# Side-chain swaps in a nanobody against ATP synthase epsilon chain

The target is the chloroplastic ATP synthase epsilon chain from Streptophyta.

Target sequence: MSFQVRIIAPNGIIWDSEAEEIILSTNTGKIGVLTNHTSLLTGLDIGTIRIRALNNQWNTLALMSGFAVIKDNVATIIVSEAENGANIKSEEAQTQLEEAKSYFNTAKGTKNEVEANLAVKRAETRLKASQNL

Starting nanobody, numbered sequentially along the chain: QVQLVESGGGVVQAGGSLRLSCAASGSGFSIFLDAWYRQAPGNVRRLVAAITSDDGLTNYEDSVRGRFTISRDNAENTVSLQMNSLKPEDTAIYYCNVVYWDTRTGRFANSWGQGTQVTVSS

Folding the sequences together gives this model.
């Protein structure tokens, strides 16, 4: 049994295919969704979505923030930014993470701390997605 | 396209209540969900509550669950946030966010309100 997964960002549809399972990273923890899941609205913070396709392969995307609405065997995910992990170069993502951590270390305790922390979370999420984790 | 007007903010004593409203106007859209976010000084905007327009599914941030109630009037395209048992930690600018289907482009989009200040004094 499968259900439809659609991931939508301002620039269009990023993902639209059937899945057997998804794992969402919500602001309260990870949740697993299978077919016939009860209706659900949840907020998404910066994190990954993992999608198990019909061929049993996992795909991982980086999501920045938004919402997931699950009902009628459709998961509709609307986010401010989404990237397919297959399109992210791991070495590049690792470098960006190191840069974000360095910036955070100098921004800690200043007015820039919140922005710097978000940059670290974004870079961590992109790295995880690039590694299919 | 979608214009949002927020109202209902103000200053209130700890333990008090406020009701925020956000009215959506314009044409060529169908609202998918409404949300309230808040932003305290020096922090990012964070989700407080959300509600779907057609079946009324809700979600709340843990710190407001049981104190805040989000509701929607579909006839007036208005979302409200009833805030009870207010604490000083609830002090923030509250923003309305509407996720909608743009009937002309066939895509989802969102709009933000201008923000309304809520101040809870001890």
């Amino acid at each position: 049994m499968s259900f439809q997964v659609r991931i939508i960002a301002p620039n269009g549809i990023i993902w639209d295919s059937e899945a057997e399972e998804i794992i969402l990273s919500t602001n309260t923890g990870k949740i697993g969704v299978l077919t016939n899941h009860t209706s659900l609205l949840t907020g998404l913070d910066i994190g990954t979505i993992r999608i198990r396709a019909l061929n049993n392969q996992w795909n991982t995307l980086a999501l920045m923030s938004g919402f997931a609405v699950i009902k009628d065997n459709v998961a509709t995910i609307i986010v401010s930014e989404a990237e397919n992990g297959a399109n992210i170069k791991s070495e590049e993502a690792q470098t960006q993470l190191e840069e974000a951590k360095s910036y955070f270390n100098t921004a800690k305790g200043t007015k820039n701390e919140v922005e710097a922390n978000l940059a670290v979370k974004r870079a961590e999420t992109r790295l995880k997605a690039s590694q299919n984790l | 396209q979608v214009q949002l007007v927020e109202s209902g903010g103000g200053v209130v004593q700890a333990g008090g209540s406020l009701r925020l409203s956000c009215a959506a106007s314009g044409s060529g859209f169908s609202i998918f969900l409404d949300a309230w976010y808040r932003q305290a000084p020096g922090n990012v905007r964070r989700l407080v509550a959300a509600i779907t327009s057609d079946d009324g599914l809700t979600n709340y941030e843990d710190s407001v669950r049981g104190r805040f109630t989000i509701s929607r009037d579909n006839a007036e395209n208005t979302v409200s946030l009833q805030m009870n048992s207010l604490k000083p930690e609830d002090t923030a600018i509250y923003y309305c966010n509407v996720v909608y289907w743009d009937t002309r482009t066939g895509r989802f989009a969102n709009s933000w309100g201008q923000g309304t200040q809520v101040t809870v004094s001890s």

All structures and binding effects here are model predictions, so experiments might show something different.

## Around target L41 and F67

Does the binder benefit from A50W in CDR2? The swap is predicted to destabilize the complex severely. The small A50 rests against target L41 and F67, whereas tryptophan leaves the model unable to place the binder reliably. The large ring probably has no room here.

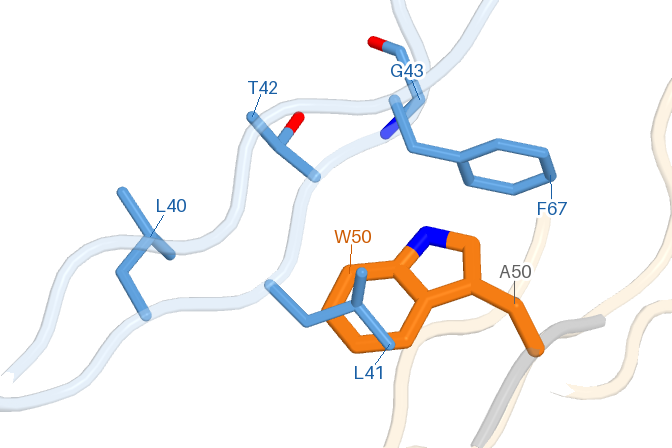
A50W laid onto the earlier pose near target L41 and F67, with the old side chain gray, the new one orange and target residues blue. Only one of the repeated predictions is pictured each time, with dashes for its possible hydrogen bonds; the discussion ignores those that don't recur across predictions.

What about A50Q at the same site? This variant underperforms the start badly in silico. Alanine's contacts with target L41 and F67 again give way to an uncertain binding arrangement. Glutamine is slimmer than tryptophan but long and polar, so both results suggest a tight, nonpolar space.

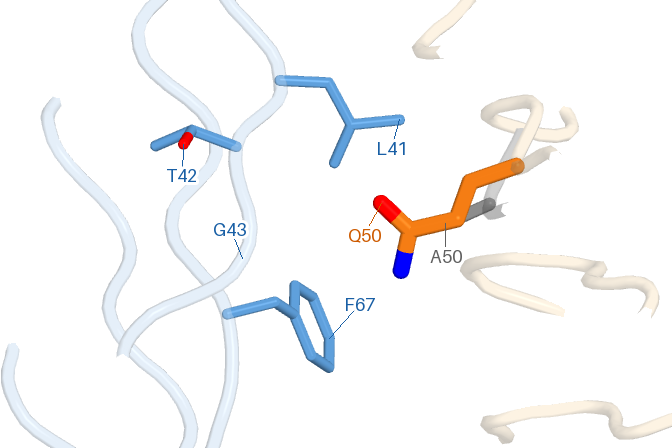
A50Q with target L41, T42, G43 and F67.

How does L33F+T52S fare? It is predicted to bind much more weakly. Binder L33 in CDR1 touches target F67, and T52 in CDR2 touches L41 and V69, but no dependable pose emerges for the variant. Added bulk at 33 or the missing methyl at 52 could be responsible.

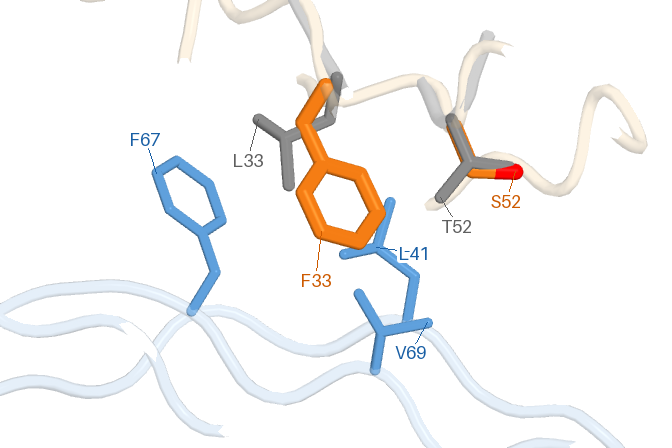
L33F+T52S laid onto the earlier pose, beside target L41, F67 and V69.

## Contacts from CDR2 and CDR3

What happens with N59L+R107F? The pair is predicted to destabilize the complex greatly. In CDR2, leucine keeps N59's contacts with target L41 and T42 but cannot form its hydrogen bond to the L41 backbone. In CDR3, phenylalanine gives up R107's bond to the target N11 backbone and only grazes P10 and G12. The binder shifts, pulling its A35 and Y37 off target F67. This round cannot separate the two swaps.

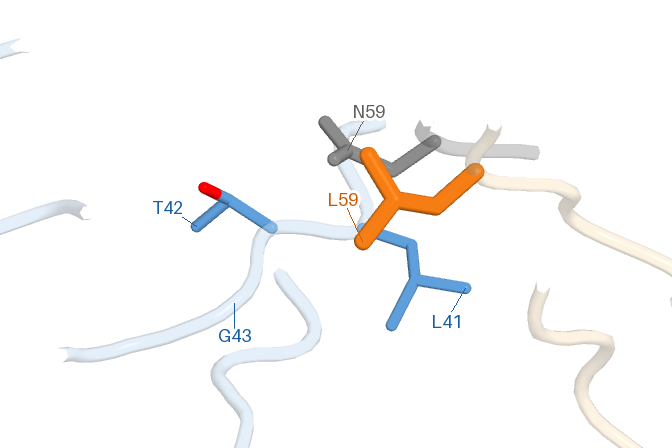
N59L with target L41, T42 and G43.

And R107E on its own? Binding is predicted to be far weaker. Glutamate cannot donate arginine's hydrogen bond to the target N11 backbone and finds no lasting partner. The binder moves, and its A35 and Y37 again leave target F67, suggesting that R107 helps hold the orientation.

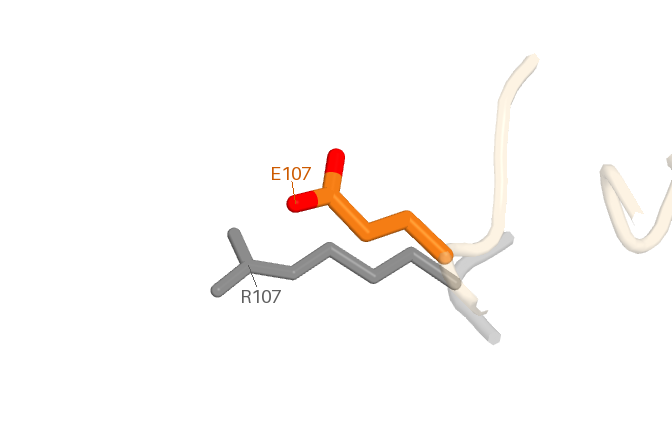
R107E, with the old binder laid onto the new pose and no target residue close enough to draw.

What does V99A do in CDR3? It underperforms by a wide margin in silico. Valine lies against target F67 and I78, while alanine makes no stable contact and the pose shifts. Valine's branches likely fill a hydrophobic gap that a single methyl cannot.

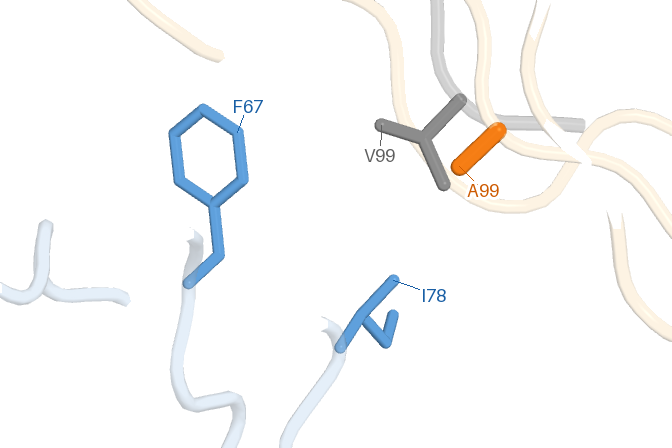
V99A with target F67 and I78.

How does the complex respond to L57H+F108Y? It is predicted to be much less stable, and the binder docks differently. Binder position 57, in CDR2, trades target S39 and L40 for L41, while 108, in CDR3, leaves I8 and I78 for R6. Both swaps add polarity to hydrophobic contacts, and either could be the cause. The start remains the working design.

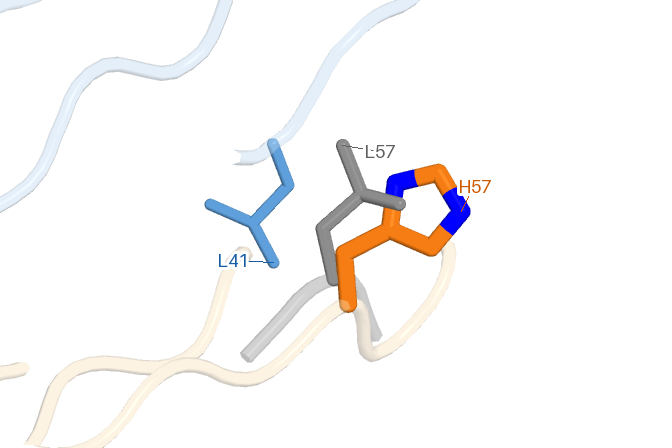
L57H near target L41, with the old binder laid onto the new pose.

## The CDR1 and CDR2 surface

What comes of G28S+G56E? The pair outperforms the start in silico and becomes the working design. Neither binder glycine has a regular partner on the target, nor does the new S28 in CDR1. E56 in CDR2, however, forms a salt bridge with target K71, which binder D54 and D55 engage in the starting design. That charge pairing is a plausible explanation, though neither swap is tested alone.

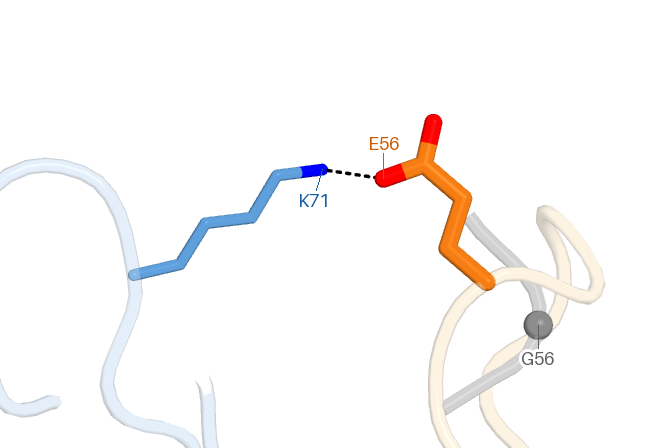
G56E with target K71.

Does N59Q change the picture? Predicted binding is about the same, and N59 stays. The longer amide exchanges the hydrogen bond to the target L41 backbone for one to N27, still touches L41 and also reaches T42. One polar contact seems to substitute for another.

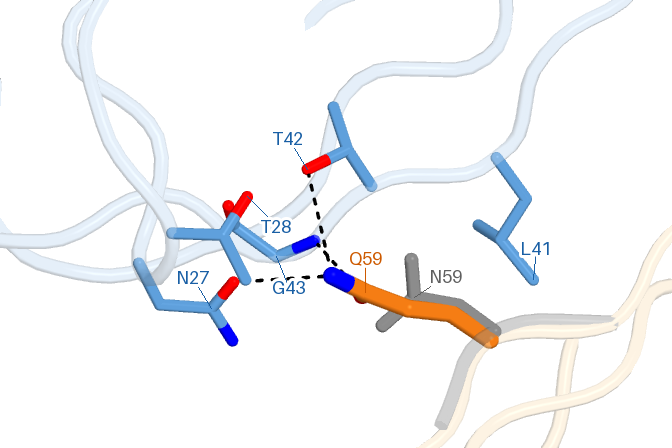
N59Q with target N27, L41 and T42.

What is the effect of L33I? It is predicted to stabilize the complex and joins the working design. Both side chains lean on target F67, so the contacts do not explain the gain. Isoleucine branches closer to the backbone and may simply fit better.

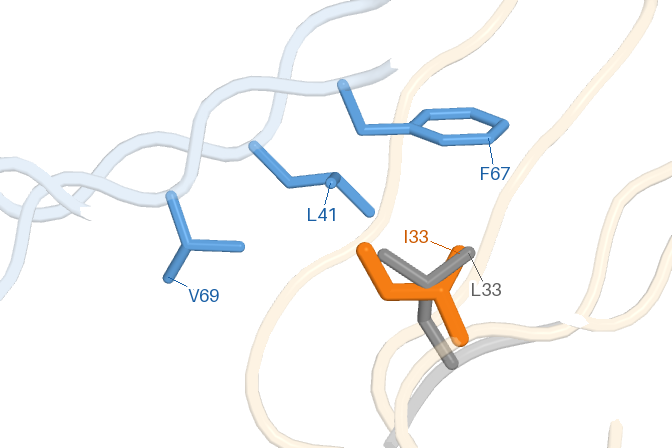
L33I with target L41, F67 and V69.

How does F32D+E56G compare? It underperforms the working design heavily in silico, adopting another pose. In CDR1, F32's hydrophobic contact with target V69 and I78 is replaced by an aspartate salt bridge to R6, while glycine at 56 loses the bridge to target K71. The new ion pair evidently does not offset the combined losses.

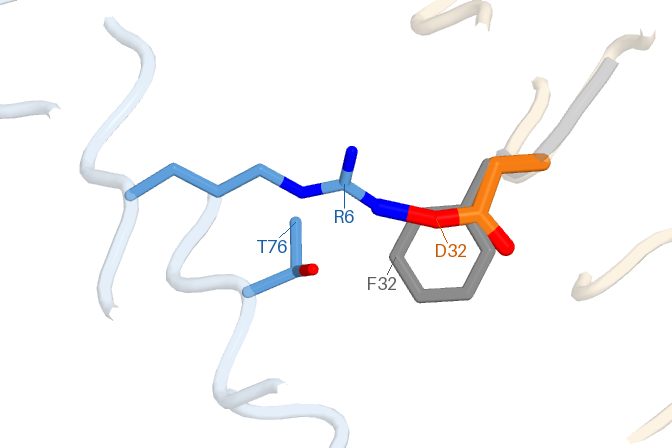
F32D near target R6 and T76, with the old binder laid onto the new pose.

What if the swap is L57F? The variant is predicted to bind far more weakly and is dropped. Binder L57 now nestles against target S39, L40 and L41, but with phenylalanine the binder has no trustworthy placement. Hydrophobicity alone seems insufficient, and a rigid ring may be the wrong shape.

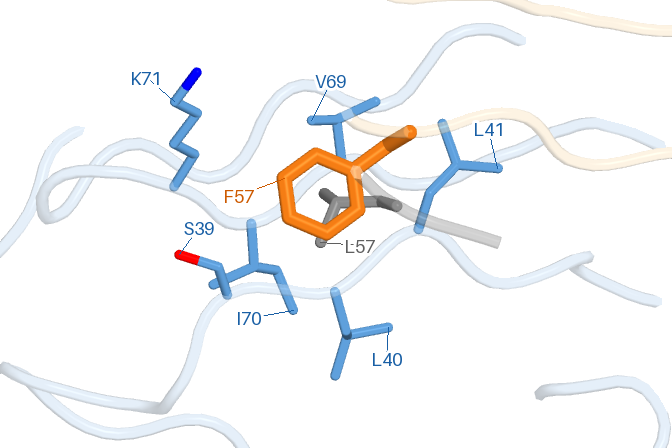
L57F with target S39, L40, L41 and V69.

## The ends of CDR3

What follows from N97L? A large destabilization of the complex is predicted, so N97 stays. Asparagine only brushes target F67, and leucine only brushes I8 and I78. Yet the binder slides: its I33 and A35 leave target F67, and its F32 leaves I78. These faint contacts at 97 do not explain the shift, so the effect may be indirect.

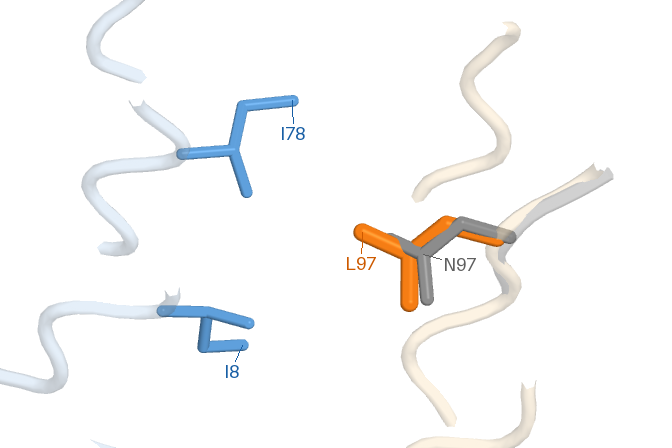
N97L near target I8 and I78, with the old binder laid onto the new pose.

And N110F, at the loop's other end? It is predicted to bind more tightly and enters the working design. Asparagine has no consistent target contact, whereas phenylalanine settles against target P10, G66, F67, I78, V79 and S80. The ring appears to cover a largely nonpolar patch that adjoins the existing interface.

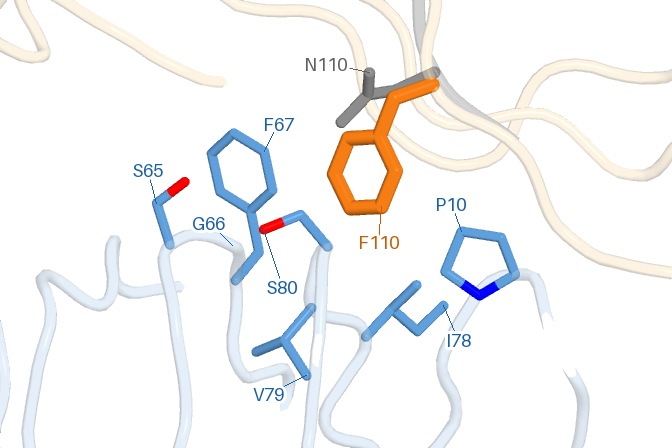
N110F with target P10, G66, F67, I78, V79 and S80.

What does F110L make of that patch? It performs about equally in silico, and F110 is retained. Leucine keeps only target P10 and V79. Elsewhere, binder I33 gains target L41 while framework residue L47 loses F67. A sizeable hydrophobic side chain at 110 seems to matter more than aromaticity.

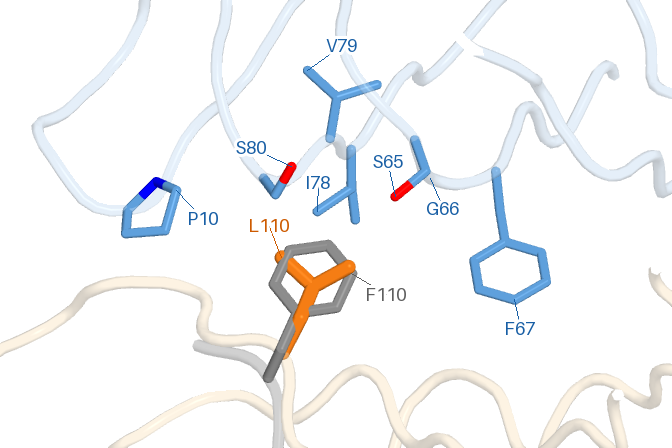
F110L with target P10, F67, I78 and V79.

## CDR2 beside target L41

Does T52I alter the outcome? Predicted stability hardly changes, so T52 remains. Threonine touches target L41, and the similarly branched isoleucine adds V69, while binder R107 loses a hydrogen bond it now makes to the target P10 backbone. The gain and loss may cancel.

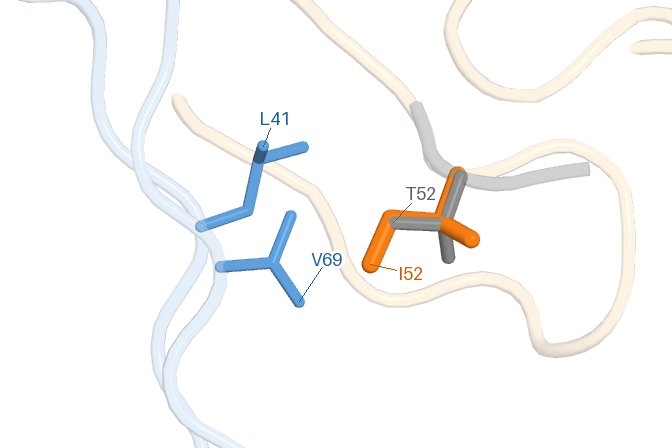
T52I with target L41 and V69.

What about its neighbor, with I51L? The result in silico is essentially level, and I51 is kept. Either side chain merely skims target L41, so reshaping it probably means little to the interface.

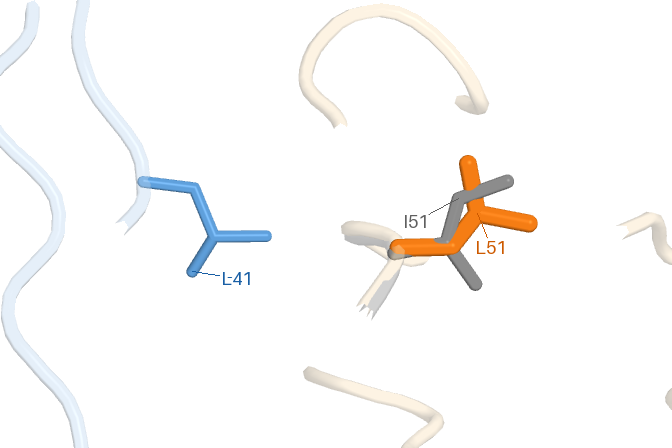
I51L with target L41.

How does L57I fare? It is predicted to bind about as tightly as the working design, which keeps L57. Isoleucine preserves the contacts with target S39, L40 and L41, consistent with a preference for aliphatic side chains here. Binder D55 takes over the salt bridge to target K71 from D54 and E56, while binder T52 gains target V69 and A50 loses F67.

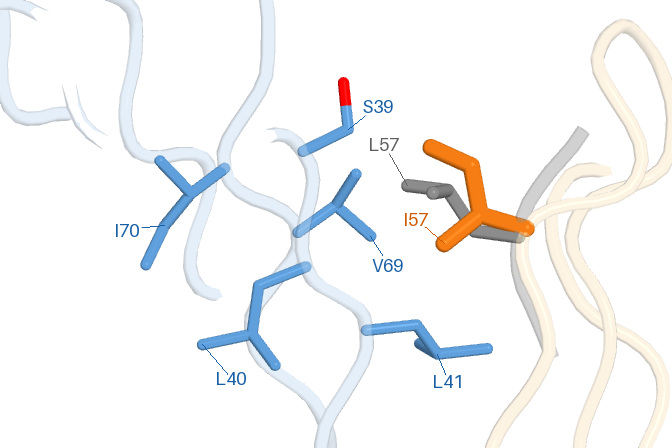
L57I with target S39, L40 and L41.

## What the target wants from a binder

The best design overall carries G28S+L33I+G56E+N110F and far outperforms the start in silico, with a confidently modelled interface.

Its sequence: QVQLVESGGGVVQAGGSLRLSCAASGSSFSIFIDAWYRQAPGNVRRLVAAITSDDELTNYEDSVRGRFTISRDNAENTVSLQMNSLKPEDTAIYYCNVVYWDTRTGRFAFSWGQGTQVTVSS

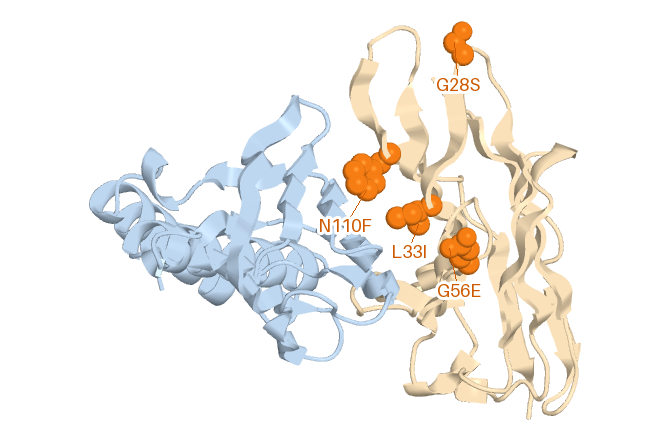
The final complex, with the target pale blue, the binder pale orange and side chains that differ from the start as orange spheres.

The predictions favor close hydrophobic coverage of the target's strand residues L41, F67, V69 and I78. Binder F32, I33, A50, T52, V99 and F108 supply it, supported by A35, Y37 and L47 on target F67, while binder V44 meets the helix at target V114 and L118. Size appears to matter: the models favor a small residue at binder position 50, valine over alanine at 99, isoleucine over leucine at 33, and leucine or isoleucine at 57. At 110, phenylalanine or leucine extends the coverage to target P10 and V79.

Around this core, the predictions favor acidic CDR2 side chains facing target K71, an amide at binder position 59, and arginine at 107 bonding to the target backbone at P10 and N11.

They argue against tryptophan or glutamine at binder position 50, phenylalanine at 57, leucine at 97, alanine at 99 and glutamate at 107. Making binder F32 or F108 more polar also looks risky, although those swaps appear only in pairs.